Designing a nanobody against acyl carrier protein

The nanobody covers a mostly helical surface of a bacterial acyl carrier protein, where leucine, valine and methionine side chains lie among acidic residues. All structures and changes in binding described here come from computation rather than measurement.

Target: MEEREIREKVARVVKEKLGVEDDKIVDSAEYVKDLGADSLALVDIAMALEDEFGVKIPDEDINKITTIGATISYIKEHLG

Starting binder: EVQLVESGGGLVQPGGSLRLSCAASGFPVAFLEMSWVRQAPGKGLEWIGTIGRRGGTEYNPSLKSLVTISRDNSKNTLYLQMNSLRAEDTATYYCAARVPVIIDGGFVGEDYWGQGTTVTVSS

Predicted structure:
């Protein structure tokens, strides 16, 4: 899967779950600090990403995907 | 605030069956990893089983044939079905949940426990 396609799908999930505008979904954006996510939203996003990409995101790995960019990197590494 | 309230305990004869309930509030059970744990009088805690956010279950191998964990998300309730009960199953049964929280820049789980419901298996 191309990185551009991963970015588009991640952006769609994040916009759907957090209700943020597209211009706020940049690689450096932090879900909690910049995008207003709480713990429920992070779980919801993680589960949606699992469904979207067919990957597993254990709770301990949620701390590794605190930004949009980190999320994209995580997915690239776990798609194979 | 997450609260867990167990119910359904009581006196049951050996060989009988019993279903325990754990009513949750403050968080959807669908987003919680939840467990049943029991404590026999004078003994330590014994893990019975765990159900994950997606409904996958894991059981204590010594109890697997006797118990079933299920969840009704529409009622925000966790269940423990117990069959073929024996005197050694006499215990207080607790529901526990790991609730995700954000503390000091980190995502962690906090454990919440109910008060327990007592099951007595006796002739």
């Amino acid at each position: 899967m191309e990185e551009r396609e991963i970015r588009e799908k991640v952006a769609r999930v994040v916009k759907e779950k957090l209700g943020v505008e597209d211009d706020k979904i940049v690689d450096s954006a932090e879900y909690v600090k910049d995008l207003g996510a709480d713990s429920l939203a992070l779980v919801d996003i993680a589960m949606a990403l699992e469904d979207e990409f067919g990957v597993k995101i254990p709770d301990e790995d949620i701390n590794k995907i605190t930004t949009i960019g980190a999320t994209i990197s995580y997915i690239k590494e776990h798609l194979g | 605030e997450v609260q867990l309230v167990e119910s359904g305990g009581g006196l049951v004869q050996p060989g009988g069956s019993l279903r325990l309930s754990c009513a949750a509030s403050g968080f959807p059970v669908a987003f919680l990893e939840m467990s049943w744990v029991r404590q026999a009088p004078g003994k330590g805690l014994e893990w019975i089983g765990t159900i994950g956010r997606r409904g996958g279950t894991e059981y204590n191998p010594s109890l697997k044939s006797l118990v079933t964990i299920s969840r009704d998300n529409s009622k925000n309730t966790l269940y423990l079905q117990m069959n073929s009960l024996r005197a050694e199953d006499t215990a207080t049964y607790y529901c526990a949940a790991r609730v995700p929280v954000i503390i000091d820049g980190g995502f962690v789980g906090e454990d919440y426990w109910g008060q327990g419901t007592t099951v007595t298996v006796s002739s």

Numbering is sequential along each chain and follows no antibody scheme. Mutations are always in the binder, and each mutant is made from the best design so far.

Problem: Do F31L, I102L and G106T leave the target more firmly bound in the prediction?

Solution: Yes, firmer binding is predicted, and all three are kept. In CDR1, the smaller L31 retains target L40 and V43 but loses M47. In CDR3, L102 retains target V32, D38 and S39 but loses L42, while T106, like the glycine, only grazes target N63. These contacts do not explain the gain.

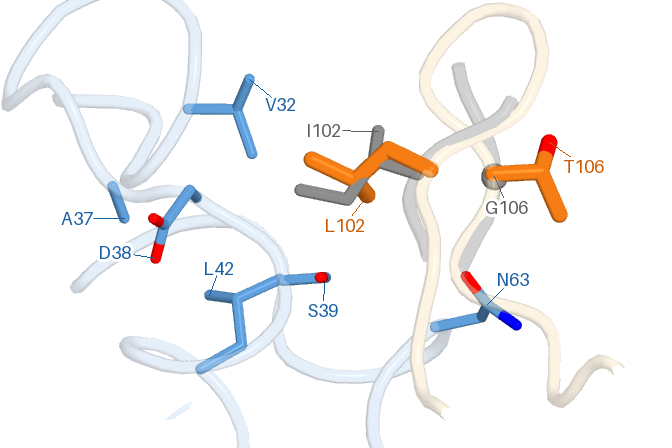
I102L and G106T, with old side chains gray, new ones orange, and target residues including V32, D38, S39 and N63 blue. The close-ups each come from a single predicted structure, whose polar contacts are dashed; the text follows the consensus of the predictions, so the two can differ.

Problem: Would the prediction prefer F107A over the best design so far?

Solution: No, the existing design is predicted to bind far better. In CDR3, F107 lies against target S39, L42, V43, D59 and I62, and its backbone hydrogen-bonds to N63. Alanine probably cannot fill this partly hydrophobic site, and the mutant cannot be placed reliably.

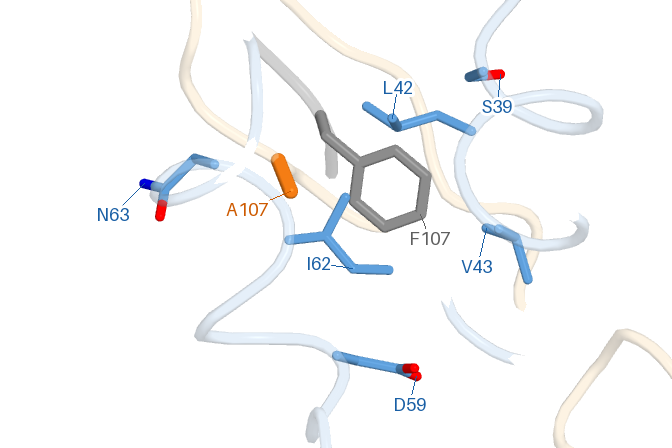
F107A beside target L42, V43, D59 and I62.

Problem: Does P100L improve predicted binding?

Solution: No, predicted binding is worse. Leucine keeps proline's backbone hydrogen bond to target S39 and contact with V43, and adds D59 and I62. Although binder F107 gains target V32, binder R54 loses packing against target M47, and binder L102 loses target D38 and S39. The added bulk may displace other interface residues.

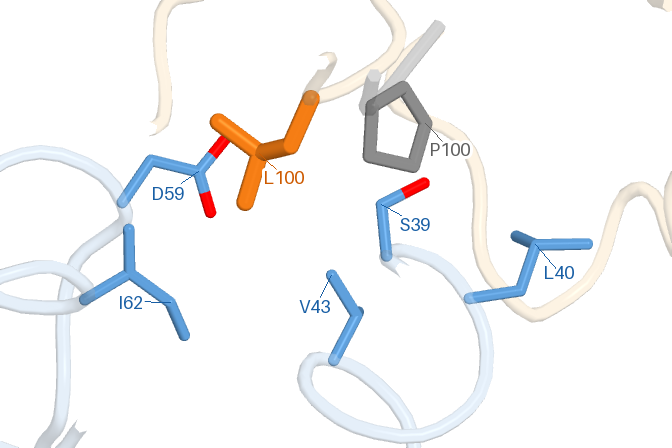
P100L near target S39, V43, D59 and I62.

Problem: Would P100S, T106Q and F107S be expected to compromise the binder's hold?

Solution: Yes, severely in the prediction, which finds no dependable binding arrangement. Small polar serines replace the proline and phenylalanine that both cover target V43, plausibly removing hydrophobic packing. Their effects cannot be separated from that of T106Q, near target N63.

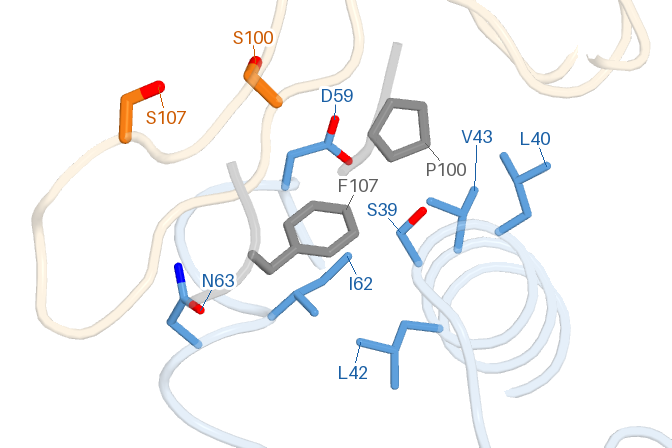
F107S and P100S, laid onto the earlier design's pose, near target S39, L42, V43 and I62.

Problem: With E33Y, would the modelled complex be more or less stable?

Solution: More stable, as modelled, so Y33 is kept. The CDR1 glutamate makes no consistent target contact, and tyrosine only brushes target D59. Removing a negative charge near an acidic surface may be what helps.

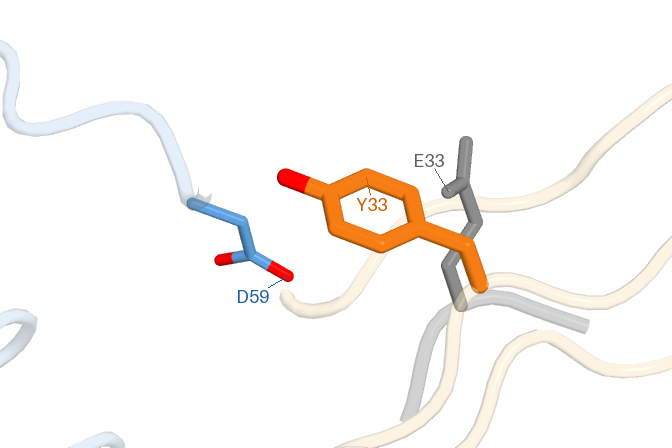
E33Y beside target D59.

Problem: Is a colleague right that Y33E, L102I, T106G and G109S together weaken predicted binding?

Solution: Yes, predicted binding is far weaker. Contacts hardly change: binder position 102 still meets target V32, D38 and S39, position 106 still grazes N63, and a faint touch on D59 passes from binder position 33 to S109. The returning negative charge may contribute, but no mutation is isolated.

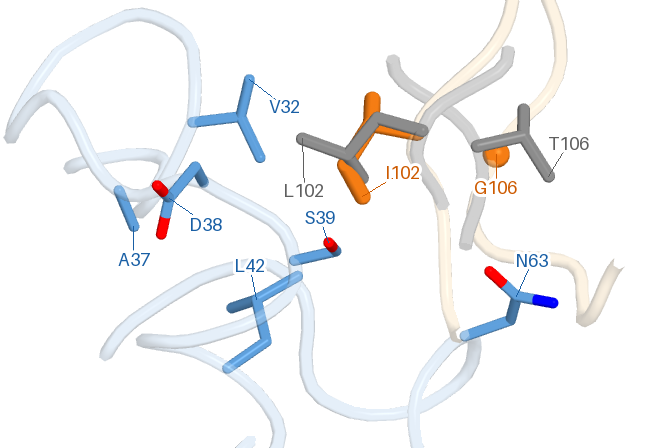
L102I and T106G near target V32, D38, S39 and N63.

Problem: Do R98H, V101K, L102Y and T106L give a firmer computed hold on the target?

Solution: No, the computed hold is much looser. Binder Y102 trades target D38 for L42, and binder F107 loses target D59. Position 98 still lacks a lasting contact, while positions 101 and 106 still skim target S39 and N63, respectively. The combination may shift how CDR3 sits.

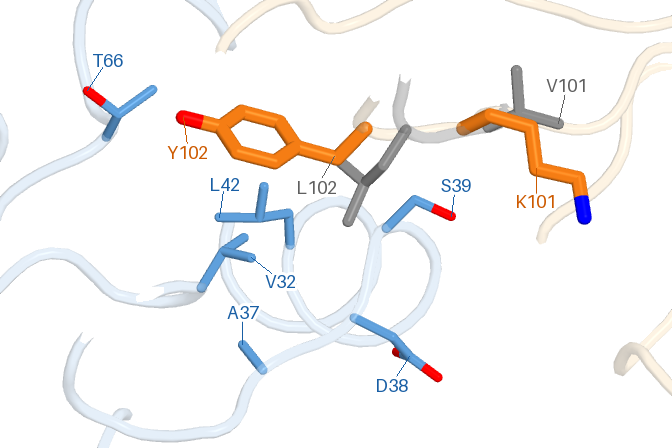
L102Y and V101K near target V32, D38, S39 and L42.

Problem: With Y33 in the binder, would F107A be preferred for engaging the target?

Solution: No, the best design so far is predicted to bind far better. The ring that covers target L42, V43 and I62 is gone, and no trustworthy placement emerges. Binder Y33 apparently cannot compensate.

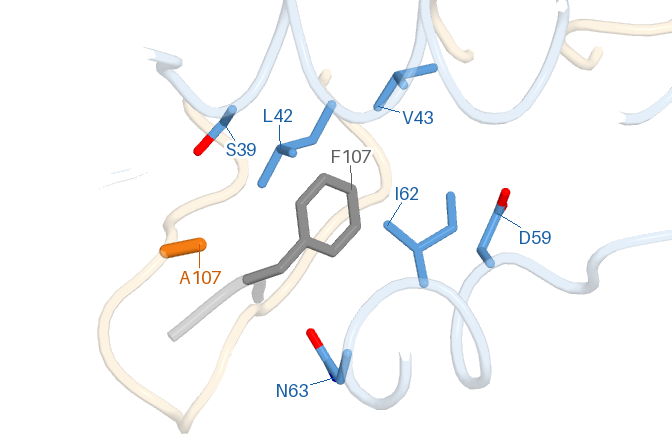
F107A among target S39, L42, V43 and I62.

Problem: Do L31F, G56N, L102I and T106R raise predicted binding?

Solution: Yes, predicted binding rises, and all four carry forward. Binder L31 by now touches only target L40, whereas F31 also reaches V43. Binder I102 loses target D38, R106 only grazes target N63, as threonine does, and position 56 in CDR2 still has no stable contact. The larger ring or the added positive charge could suit this surface, but neither is tested alone here.

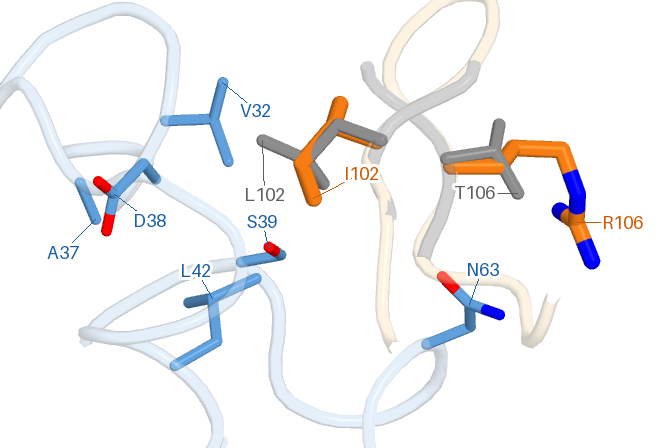
L102I and T106R near target V32, D38, S39 and N63.

Problem: Would I102L be likely to compromise the modelled hold?

Solution: No, the modelled hold tightens, and L102 is kept. Leucine retains target V32 and S39 and regains D38. Since the two side chains are the same size, shape probably matters: leucine branches farther from the backbone and may fit better against this target loop.

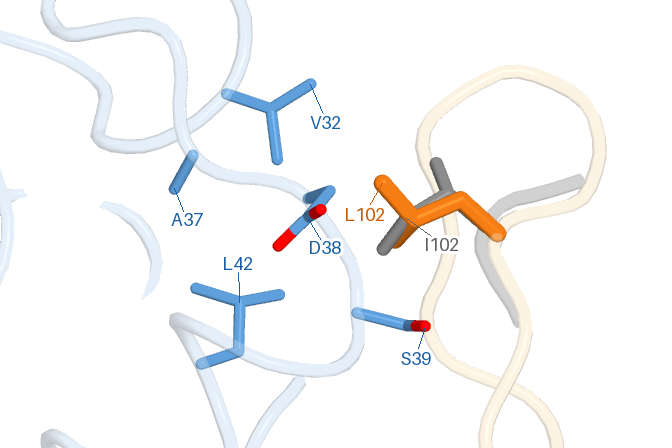
I102L beside target V32, D38 and S39.

Problem: With F31L, Y33F and R54K, would the predicted complex be more or less stable?

Solution: Far less stable, by prediction. In CDR2, R54 forms salt bridges with target E50 and D51, rests against M47 and hydrogen-bonds to its backbone. Lysine keeps only the D51 bridge and sits near the like-charged target K56. Binder L31 loses the contact F31 now makes with target D44, F33 still brushes target D59, and binder P28 gains target L40. Losing arginine's broad hydrogen-bonding group is a plausible cause, though not an isolated one.

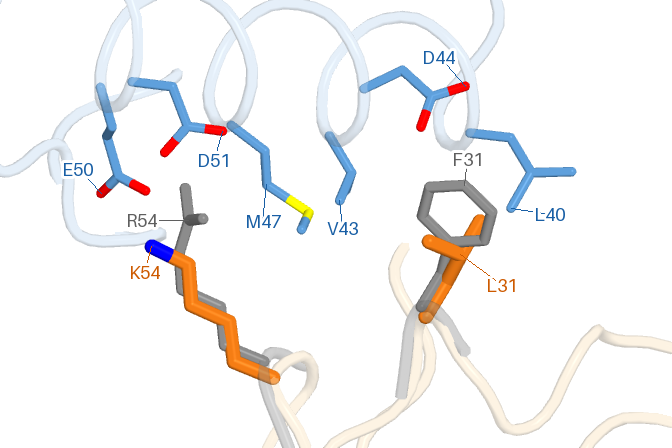
F31L and R54K near target L40, D44, M47, E50 and D51.

Problem: Is it true, as a colleague thinks, that F107A lowers the predicted binding of the best design so far?

Solution: Yes, predicted binding falls sharply. Alanine keeps the backbone hydrogen bond to target N63 but loses L42, V43, D59 and I62. That bond and a new contact between binder F31 and target M47 seem unable to replace the ring's packing.

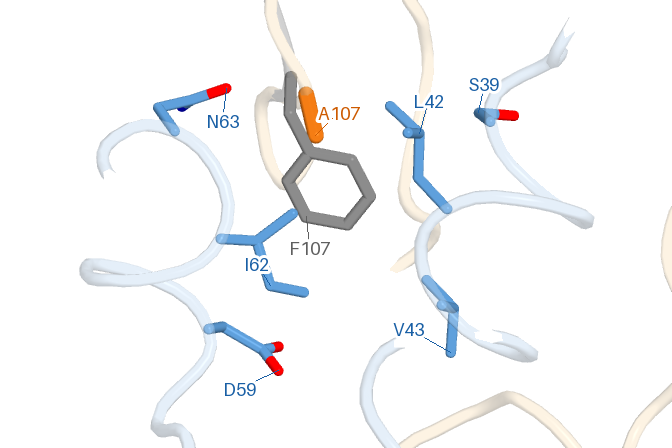
F107A beside target L42, V43, I62 and N63.

Problem: Are Y33H, V101S and F107V predicted to leave the target more firmly bound?

Solution: No, far less firm binding is predicted. Valine keeps target L42, I62 and the N63 bond but loses V43 and D59, probably because it is too short. Binder H33 gains a hydrogen bond to target D59, S101 still skims target S39, and binder P28 and F31 pick up target L40 and M47, respectively. These additions do not rescue the combination.

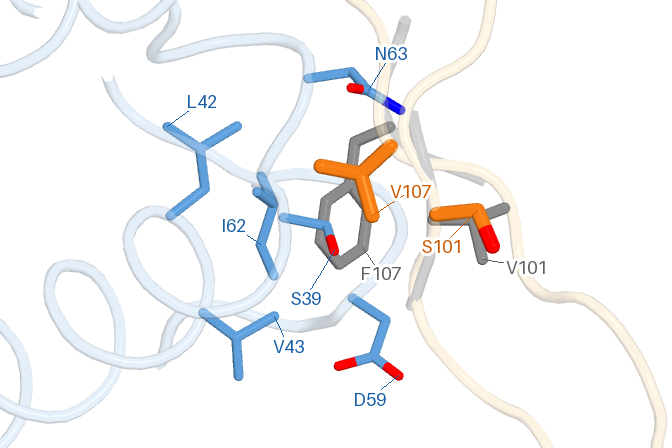
F107V and V101S near target S39, L42, V43 and I62.

Problem: Would the prediction favor a mutant carrying F27L, R54F and F107N?

Solution: No, the best design so far is expected to bind far better. The mutant's position on the target is uncertain. It gives up the F27 ring against target L40, the R54 charge facing target E50 and D51, and the F107 ring, and any of these losses could contribute.

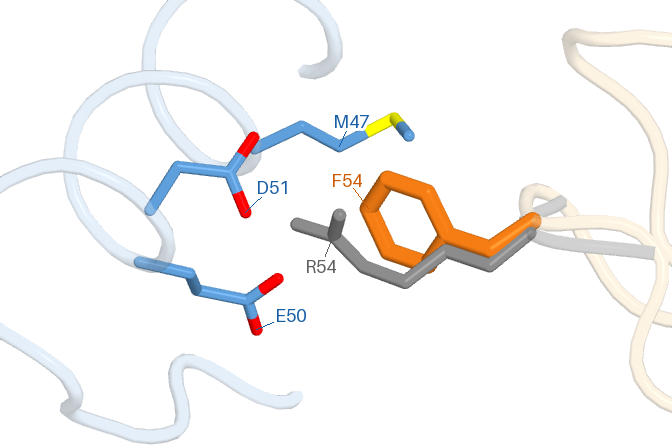
R54F, laid onto the earlier design's pose, beside target M47, E50 and D51.

Problem: Does P100L improve the predicted binding of the current design?

Solution: No, predicted binding is far worse. Leucine keeps the backbone bond to target S39 but trades V43 for D59 and I62. Binder F107 gains target V32 and loses V43, while binder L102 loses target D38 and S39. Proline's compact, rigid ring probably holds CDR3 in a more suitable shape.

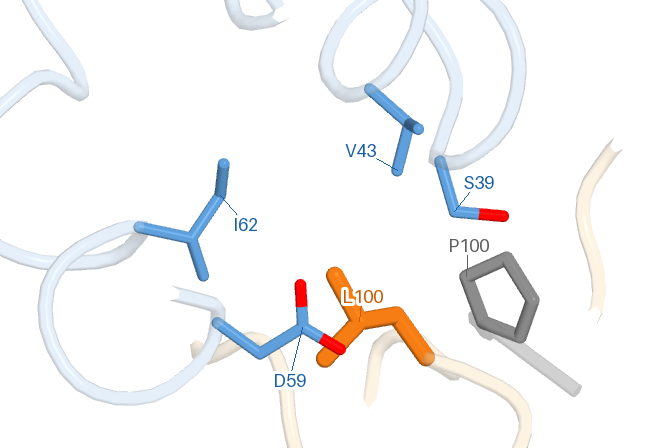
P100L among target S39, V43, D59 and I62.

Problem: Would R106G be expected to compromise the hold on the target?

Solution: Yes, the predicted hold weakens greatly. R106 now packs against target N63, which glycine scarcely reaches, although binder P28 and F31 gain target L40 and M47, respectively. Lost packing, lost positive charge and a more flexible loop are all possible reasons.

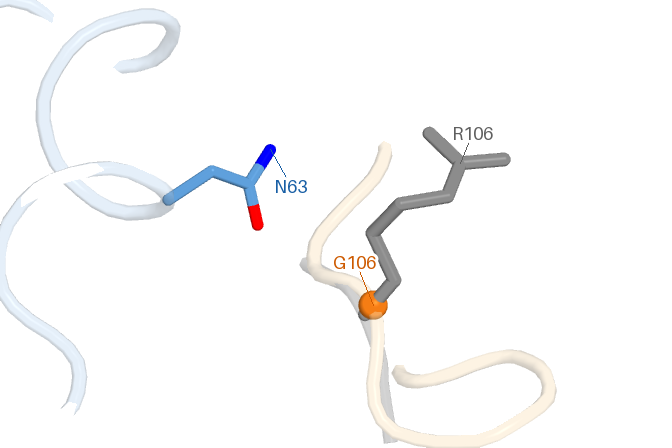
R106G beside target N63.

Problem: With F107Y, would the computed complex be more or less stable?

Solution: Less stable, as computed. Tyrosine keeps target V43, D59, I62 and the N63 bond and adds a hydrogen bond to D59, but loses L42. Binder F31 also gains target M47. The polar hydroxyl may draw the ring away from its hydrophobic seat.

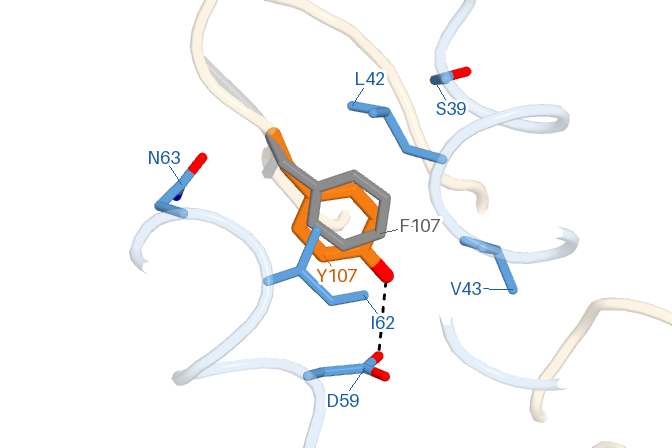
F107Y beside target L42, V43, D59 and I62.

The best design overall is the one produced by the single mutation I102L. It differs from the start by E33Y, G56N, I102L and G106R, and is predicted to bind far better, with a confidently modelled interface.

Final binder: EVQLVESGGGLVQPGGSLRLSCAASGFPVAFLYMSWVRQAPGKGLEWIGTIGRRGNTEYNPSLKSLVTISRDNSKNTLYLQMNSLRAEDTATYYCAARVPVLIDGRFVGEDYWGQGTTVTVSS

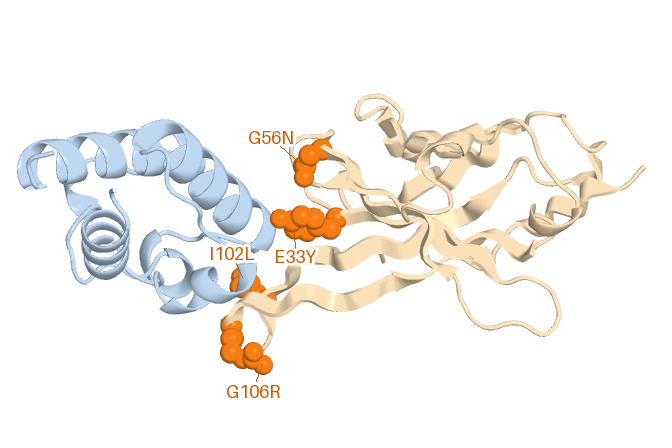
The final complex, with the target pale blue, the binder pale orange and side chains that differ from the start as orange spheres.

The predictions favor a binder that covers the target's hydrophobic patch and brings positive charge to its acidic surroundings. In CDR3, they favor phenylalanine at 107 against target L42, V43 and I62, proline at 100 beside target S39 and V43, leucine over isoleucine at 102 near target D38, and arginine over glycine at 106 beside target N63. In CDR1, tyrosine is preferred to glutamate at 33.

Binder F27 and F31 cover target L40, while binder R53 pairs with target D59 and binder R54 with target E50 and D51. These aromatic and basic side chains look well suited, though none is tested alone. The predictions argue against shrinking the ring at 107 or adding a hydroxyl to it, putting leucine at 100, and accepting a new contact at the cost of established packing.